# Shaping a minibinder against a FeoC domain

The binder covers a mostly helical surface on a bacterial protein, the transcriptional regulator HTH-type FeoC domain-containing protein. A hydrophobic patch lies beside the target's N-terminus, with a polar loop and acidic residues at one edge and basic residues at the other.

Target sequence: MILRDIADCLQQQQRMTGRELARQFQTSEDAIDAMIGVWMRKGRVRKVSAGGCSGSCCGQRSEIYYEWQPEGLIGFIQKN

Starting minibinder, 76 residues: SMKRFFESLANMSPKEFRRGSKEAADLLERQGYTGIAGSARRLARIALEAAKRSSEDFRRNARIFADWLVSAVALN

On the target, the patch includes I2, L3, A31, A34, M35, V38 and W39. The loop runs from Q26 to S28, near acidic D30 and D33, while R41 and K42 form the basic edge. The binder meets this surface with helices 3 and 4. All structures and binding effects here are computed, not measured, and may be mistaken.

## Round 1: N61H

N61, on binder helix 4, only grazes target T27. With histidine there, predicted affinity rises, and this variant becomes the current lead. H61 forms a hydrogen bond to T27, probably because its ring places a polar nitrogen within better reach of the loop.

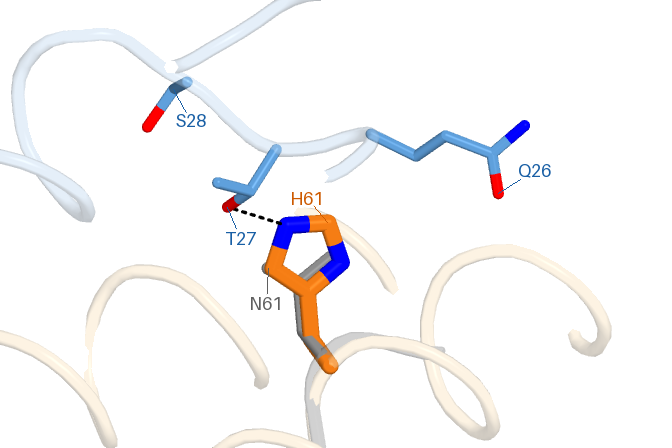
N61H, with the old side chain gray, the new one orange, and target Q26, T27 and S28 blue. Throughout, dashed lines are the polar contacts of just the one model drawn; the text counts only contacts that most of the models share.

## Round 2: I46L + R60P + H61Q

I46, on helix 3, rests against target D30 and A31. On helix 4, R60 hydrogen-bonds to the backbone of target Q26, and H61 to T27. Predicted affinity is lower than the current lead's.

L46 keeps the same partners and Q61 bonds to both Q26 and T27, but P60 loses contact. Proline may also distort the helix, though its effect is not isolated here.

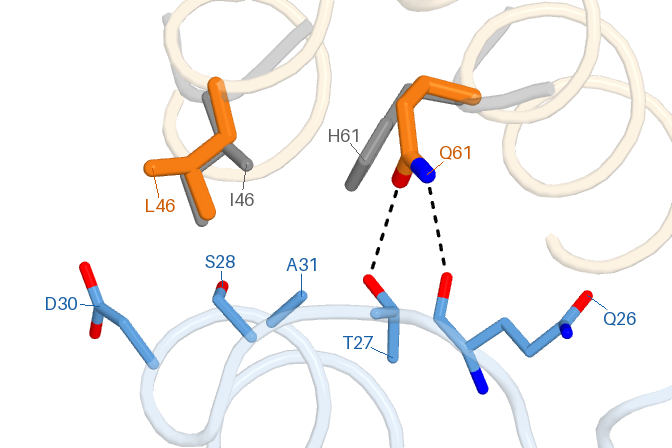
I46L and H61Q beside target Q26, T27, D30 and A31.

## Round 3: I46N + I64F + W68I

I46 covers target D30 and A31. On helix 4, I64 meets target I2 and M35, while W68 lies against L3, M35 and V38 and bonds to the M35 backbone. Predicted affinity falls.

N46 hydrogen-bonds to target S28 and D30, and F64 reaches T27. I68 gains target I2 but gives up V38 and the backbone bond, and binder D67 loses its bond to the I2 backbone. The new contacts may not compensate for a rearranged hydrophobic center.

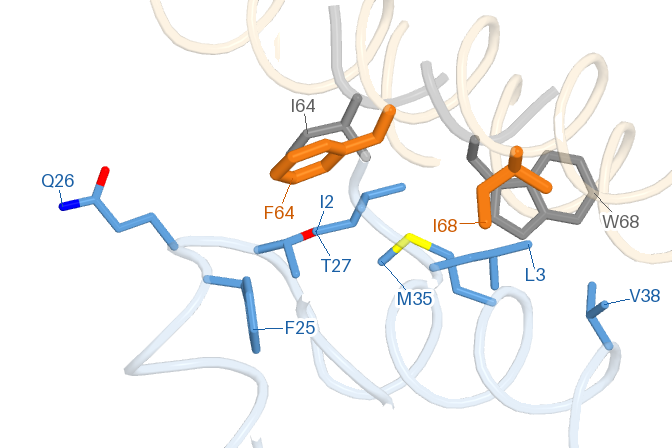
W68I and I64F among target I2, L3, T27, M35 and V38.

## Round 4: R42I + I46V + S71Y

On helix 3, R42 forms salt bridges with target D30 and D33, and I46 touches D30 and A31. S71, on helix 4, sits against target L3. Predicted affinity falls sharply.

The salt bridges disappear and V46 retains only A31. Y71 bonds to target W39, but binder L75 loses L3 and W39, and binder D67 loses its backbone bond. Tyrosine may be crowding out its neighbors, although any of the mutations could contribute.

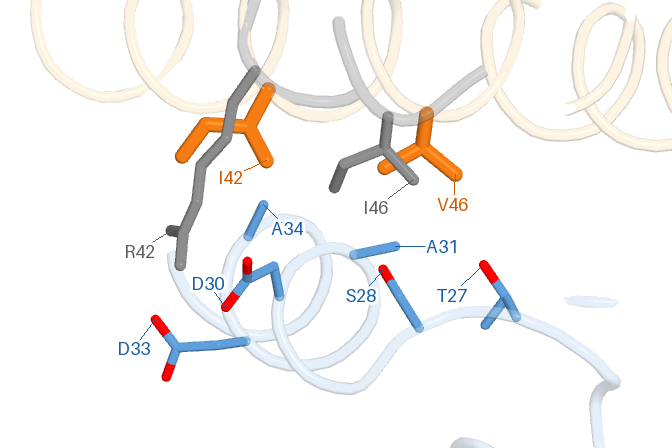
R42I and I46V facing target D30, A31, D33 and A34.

## Round 5: H61D

Aspartate replaces the histidine that hydrogen-bonds to target T27. The result is lower predicted affinity. D61 makes only glancing contact with T27, suggesting that, like the original asparagine, it is too short to bond well there.

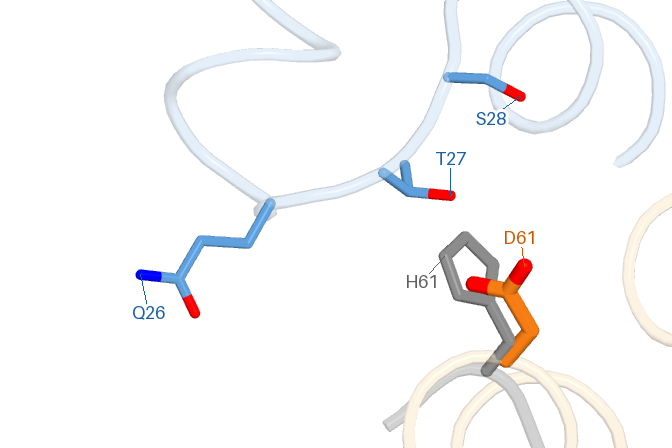
H61D next to target Q26, T27 and S28.

## Round 6: S71K

The small S71, tucked against target L3, becomes lysine. Predicted affinity is much lower. K71 scarcely meets L3, binder L75 loses L3 too, and binder D67 no longer bonds to the target I2 backbone. A long, charged side chain probably fits poorly beside this hydrophobic surface and unsettles helix 4.

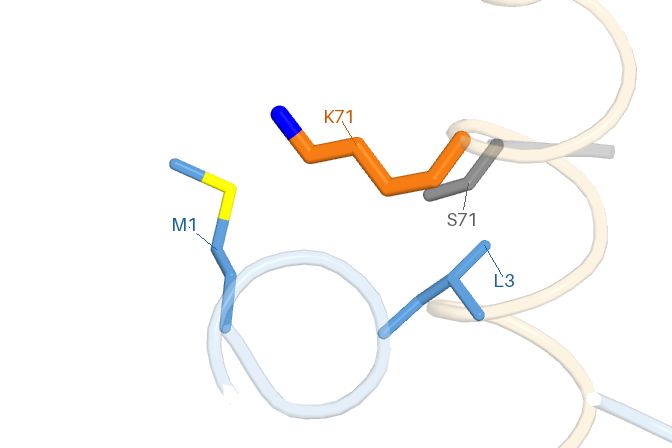
S71K with target M1 and L3.

## Round 7: S39T + R42G + L75P

S39, on helix 3, bonds to the backbone of target A34, and R42 pairs with target D30 and D33. L75, late in helix 4, contacts target L3 and W39 and bonds through its backbone to K42. Predicted affinity falls steeply.

The binder can no longer be placed reliably, so its contacts cannot be read. Glycine and proline both tend to destabilize helices, which is one plausible cause.

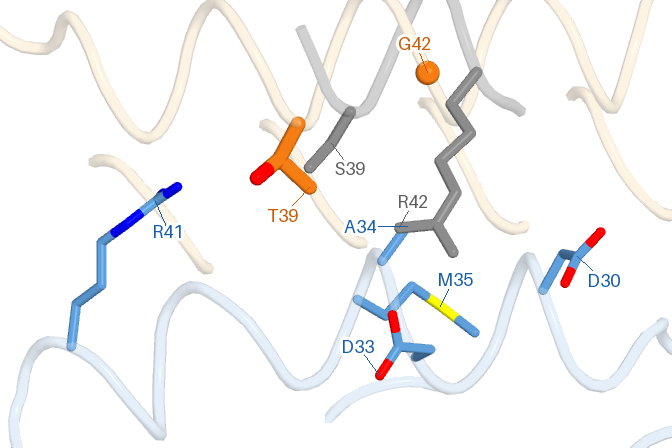
S39T and R42G near target D30, D33 and A34.

## Round 8: L43K

L43, on helix 3, nestles among target A31, A34 and M35. With lysine in its place, predicted affinity is far lower, and no dependable binding arrangement emerges. The likely reason is the cost of burying a charge among nonpolar side chains.

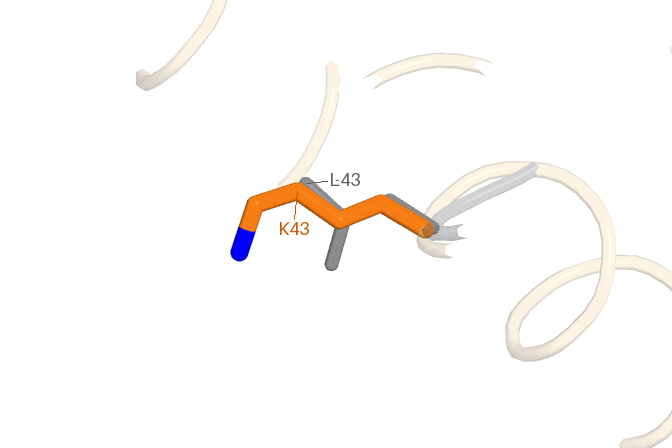
L43K, with the old binder laid onto the new pose and no target residue close enough to draw.

## Round 9: H61L

Leucine takes over from H61, the hydrogen-bond partner of target T27. Predicted affinity falls. L61 only brushes T27, and its side chain cannot hydrogen-bond. Together with H61D, this suggests that the position needs both reach and a suitable polar group.

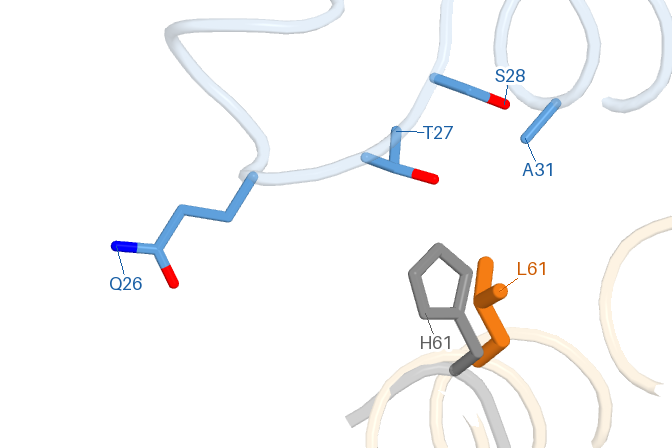
H61L beside target Q26, T27, S28 and A31.

## Round 10: G35L + A72E + L75T

Binder G35, on helix 3, lightly touches target R41, and A72, on helix 4, skims target L3 and V38. L75 lies against target L3 and W39. A large fall in predicted affinity follows.

L35 now leans on R41, and E72 forms a salt bridge with target K42. However, T75 leaves the hydrophobic patch, and binder R60 and D67 lose their bonds to the target backbone. Gains at the rim seem unable to offset these losses.

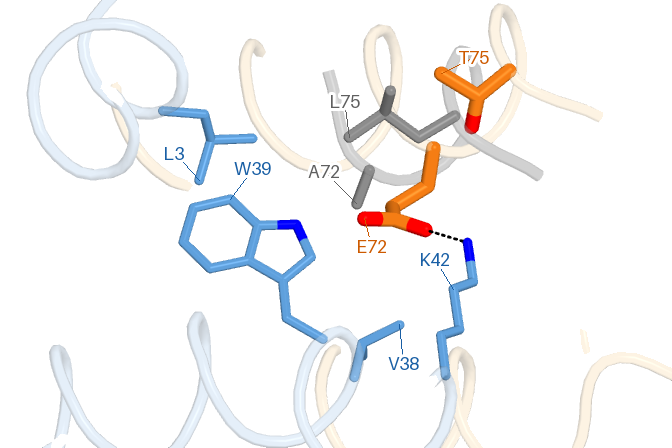
L75T and A72E with target L3, V38, W39 and K42.

## Round 11: I46R

I46, which lies over target D30 and A31, becomes arginine. Predicted affinity is lower. R46 touches D30 without forming a salt bridge and loses A31, while binder H61 loses its bond to target T27. A compact hydrophobic side chain apparently suits this spot better, despite the nearby acid.

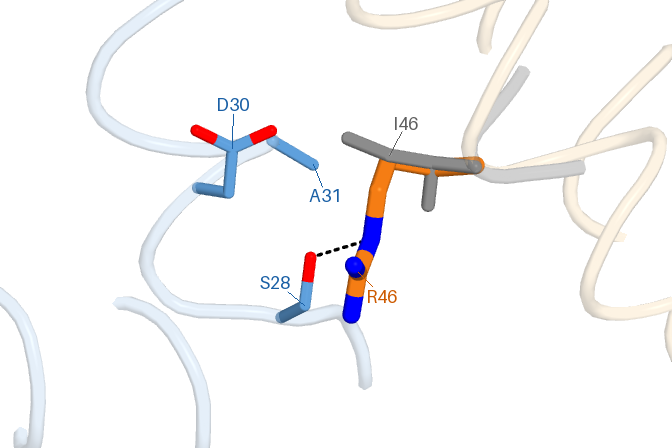
I46R near target S28, D30 and A31.

## Round 12: I36Q + R42K + H61Y

I36, on helix 3, grazes target R41, R42 pairs with target D30 and D33, and H61 bonds to target T27. Predicted affinity falls a long way.

Q36 remains peripheral, K42 on the binder touches D30 without salt bridges, and Y61 rests on T27 without a hydrogen bond. Lost polar contacts may matter, as may altered packing within the binder, but their shares cannot be separated.

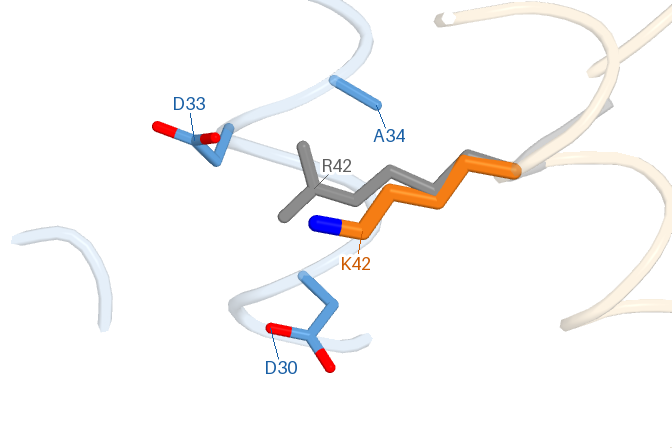
R42K opposite target D30, D33 and A34.

## Round 13: S71F + A72I + L75Q

S71 touches target L3, A72 skims target L3 and V38, and L75 covers target L3 and W39. This combination has much lower predicted affinity.

F71 and I72 add hydrophobic contacts, but Q75 leaves L3 and W39, and binder D67 loses target M1 and its bond to I2. As with tyrosine and lysine, bulk at position 71 may disturb how helix 4 sits, and removing the leucine probably adds to the cost.

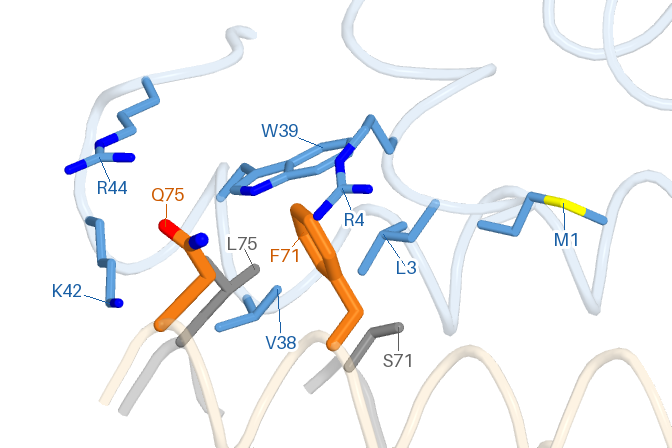
L75Q and S71F among target M1, L3, W39, K42 and R44.

## Round 14: K3R + Y33L + N76Q

Binder K3, in helix 1, and Y33, in a loop, have no lasting contact with the target. The terminal N76 brushes target V38 and K42. Predicted affinity is higher, and these mutations join H61 in the current lead.

R3 and L33 stay off the interface, and Q76 only grazes target K42. The contacts do not explain the gain.

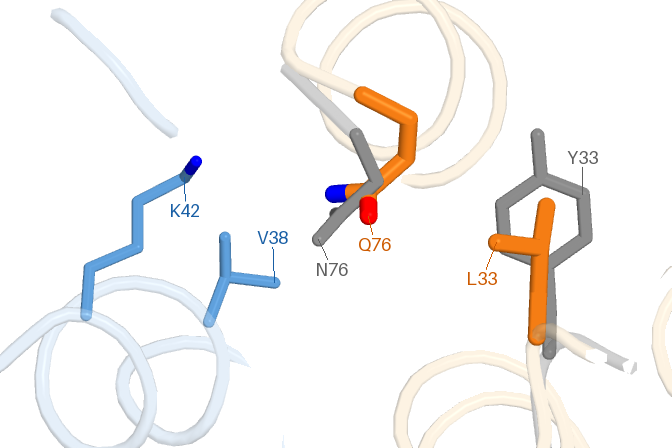
N76Q and Y33L, shown with target V38 and K42.

## Round 15: S21A + S39R + W68F

S21, on helix 2, has no regular target partner. S39 bonds to the backbone of target A34, and W68 covers target L3, M35 and V38 while bonding to the M35 backbone. Predicted affinity rises, making this the current lead.

R39 keeps the A34 bond and lies along target A34 and G37. F68 retains the hydrophobic partners without the hydrogen bond, and A21 remains uninvolved. Binder R42, R60 and H61 gain contacts with target D30, Q26 and T27, respectively. Both helices may sit more snugly, though no single mutation can take the credit.

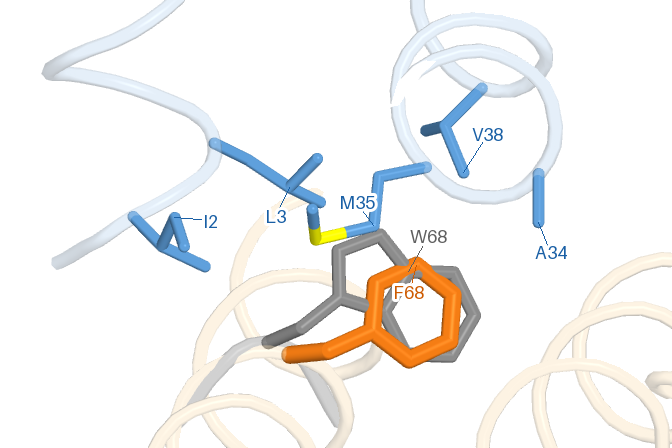
W68F against target L3, M35 and V38.

## Round 16: R60L + H61L + D67Y

R60 and H61 hydrogen-bond to target Q26 and T27. Farther along helix 4, D67 touches target M1 and I2 and bonds to the I2 backbone. Predicted affinity is far lower.

The binder's placement becomes uncertain. Removing polar anchors at both the loop and the target's N-terminus is a plausible cause, consistent with the earlier cost of H61L alone.

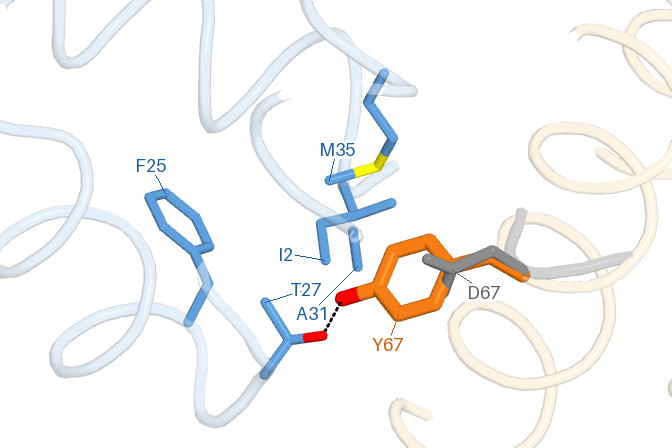
D67Y, with the old binder laid onto the new pose, near target I2, F25, T27, A31 and M35.

## Round 17: R42K + R45E + A74G

R42 forms salt bridges with target D30 and D33 and bonds to the D30 backbone. Its helix 3 neighbor R45 has no persistent target contact, and A74, on helix 4, skims target M1. Predicted affinity is about the same, so the current lead stays.

The new lysine touches target D30 and A34 without salt bridges, while E45 and G74 stay clear. Those bridges appear dispensable in this design.

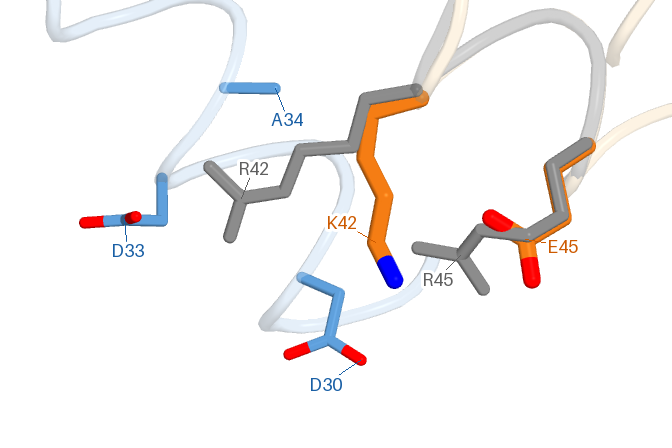
R42K and R45E near target D30, D33 and A34.

## Round 18: R42G

Glycine removes the R42 side chain, which contacts target D30, D33 and A34. Predicted affinity hardly changes, and the mutation is not carried forward.

G42 makes no stable target contact. Exposed salt bridges often yield little because water competes for the charges, which may apply here. The large losses in rounds 4, 7 and 12 could therefore reflect their other mutations, or an earlier background that lacks R39.

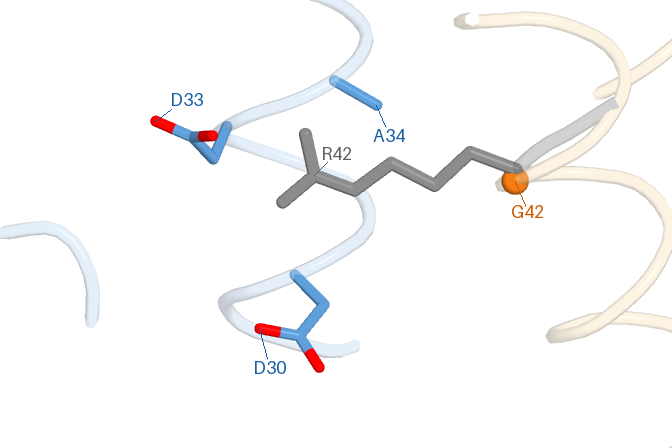
R42G facing target D30, D33 and A34.

## Round 19: R42F

The same arginine, paired with target D30 and D33, becomes phenylalanine. Predicted affinity holds roughly steady, and the current lead keeps R42. F42 rests on target D30 and A34, while binder H61 loses some packing against target T27. Position 42 seems tolerant of very different side chains in this background.

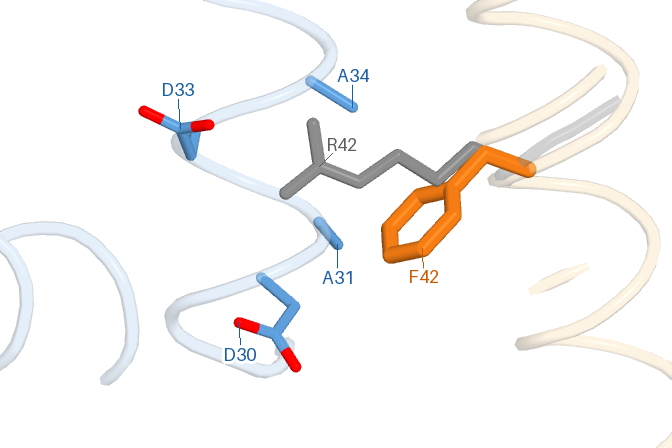
R42F beside target D30, A31, D33 and A34.

## What this target wants from a binder

The best design is the one from round 15, carrying K3R + S21A + Y33L + S39R + N61H + W68F + N76Q. Its predicted affinity is much higher than the starting design's, and its interface is modelled with confidence.

Final sequence: SMRRFFESLANMSPKEFRRGAKEAADLLERQGLTGIAGRARRLARIALEAAKRSSEDFRRHARIFADFLVSAVALQ

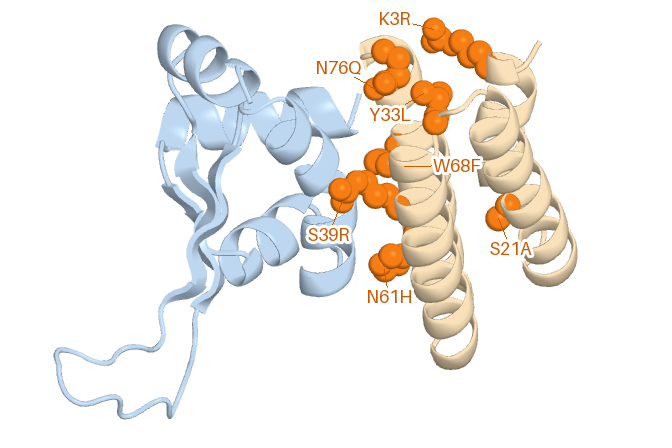
The final complex, with the target pale blue, the binder pale orange and side chains that differ from the start as orange spheres.

The predictions favor a hydrophobic center on helices 3 and 4. Binder L43 and I46 cover the area around target A31, I64 and F68 meet target M35, and L75 reaches target L3 and W39. Single mutations support nonpolar residues at 43 and 46. The case for isoleucine at 64, an aromatic ring at 68 and leucine at 75 rests on combined changes.

Around that center, the predictions favor well-placed hydrogen bonds: binder H61 to target T27 and, with less direct evidence, binder R39, R60 and D67 to the backbones of target A34, Q26 and I2. Position 71 does best with the small serine, while position 42 is permissive in the final design despite its salt bridges.

The changes to avoid, on these predictions, are positive charge at 43 or 46, bulk at 71, and probably polar residues at 75 or proline within the contacting helices. New contacts at the rim appear to be a poor trade when they disturb the hydrophobic center or the bond from binder D67 to the target backbone.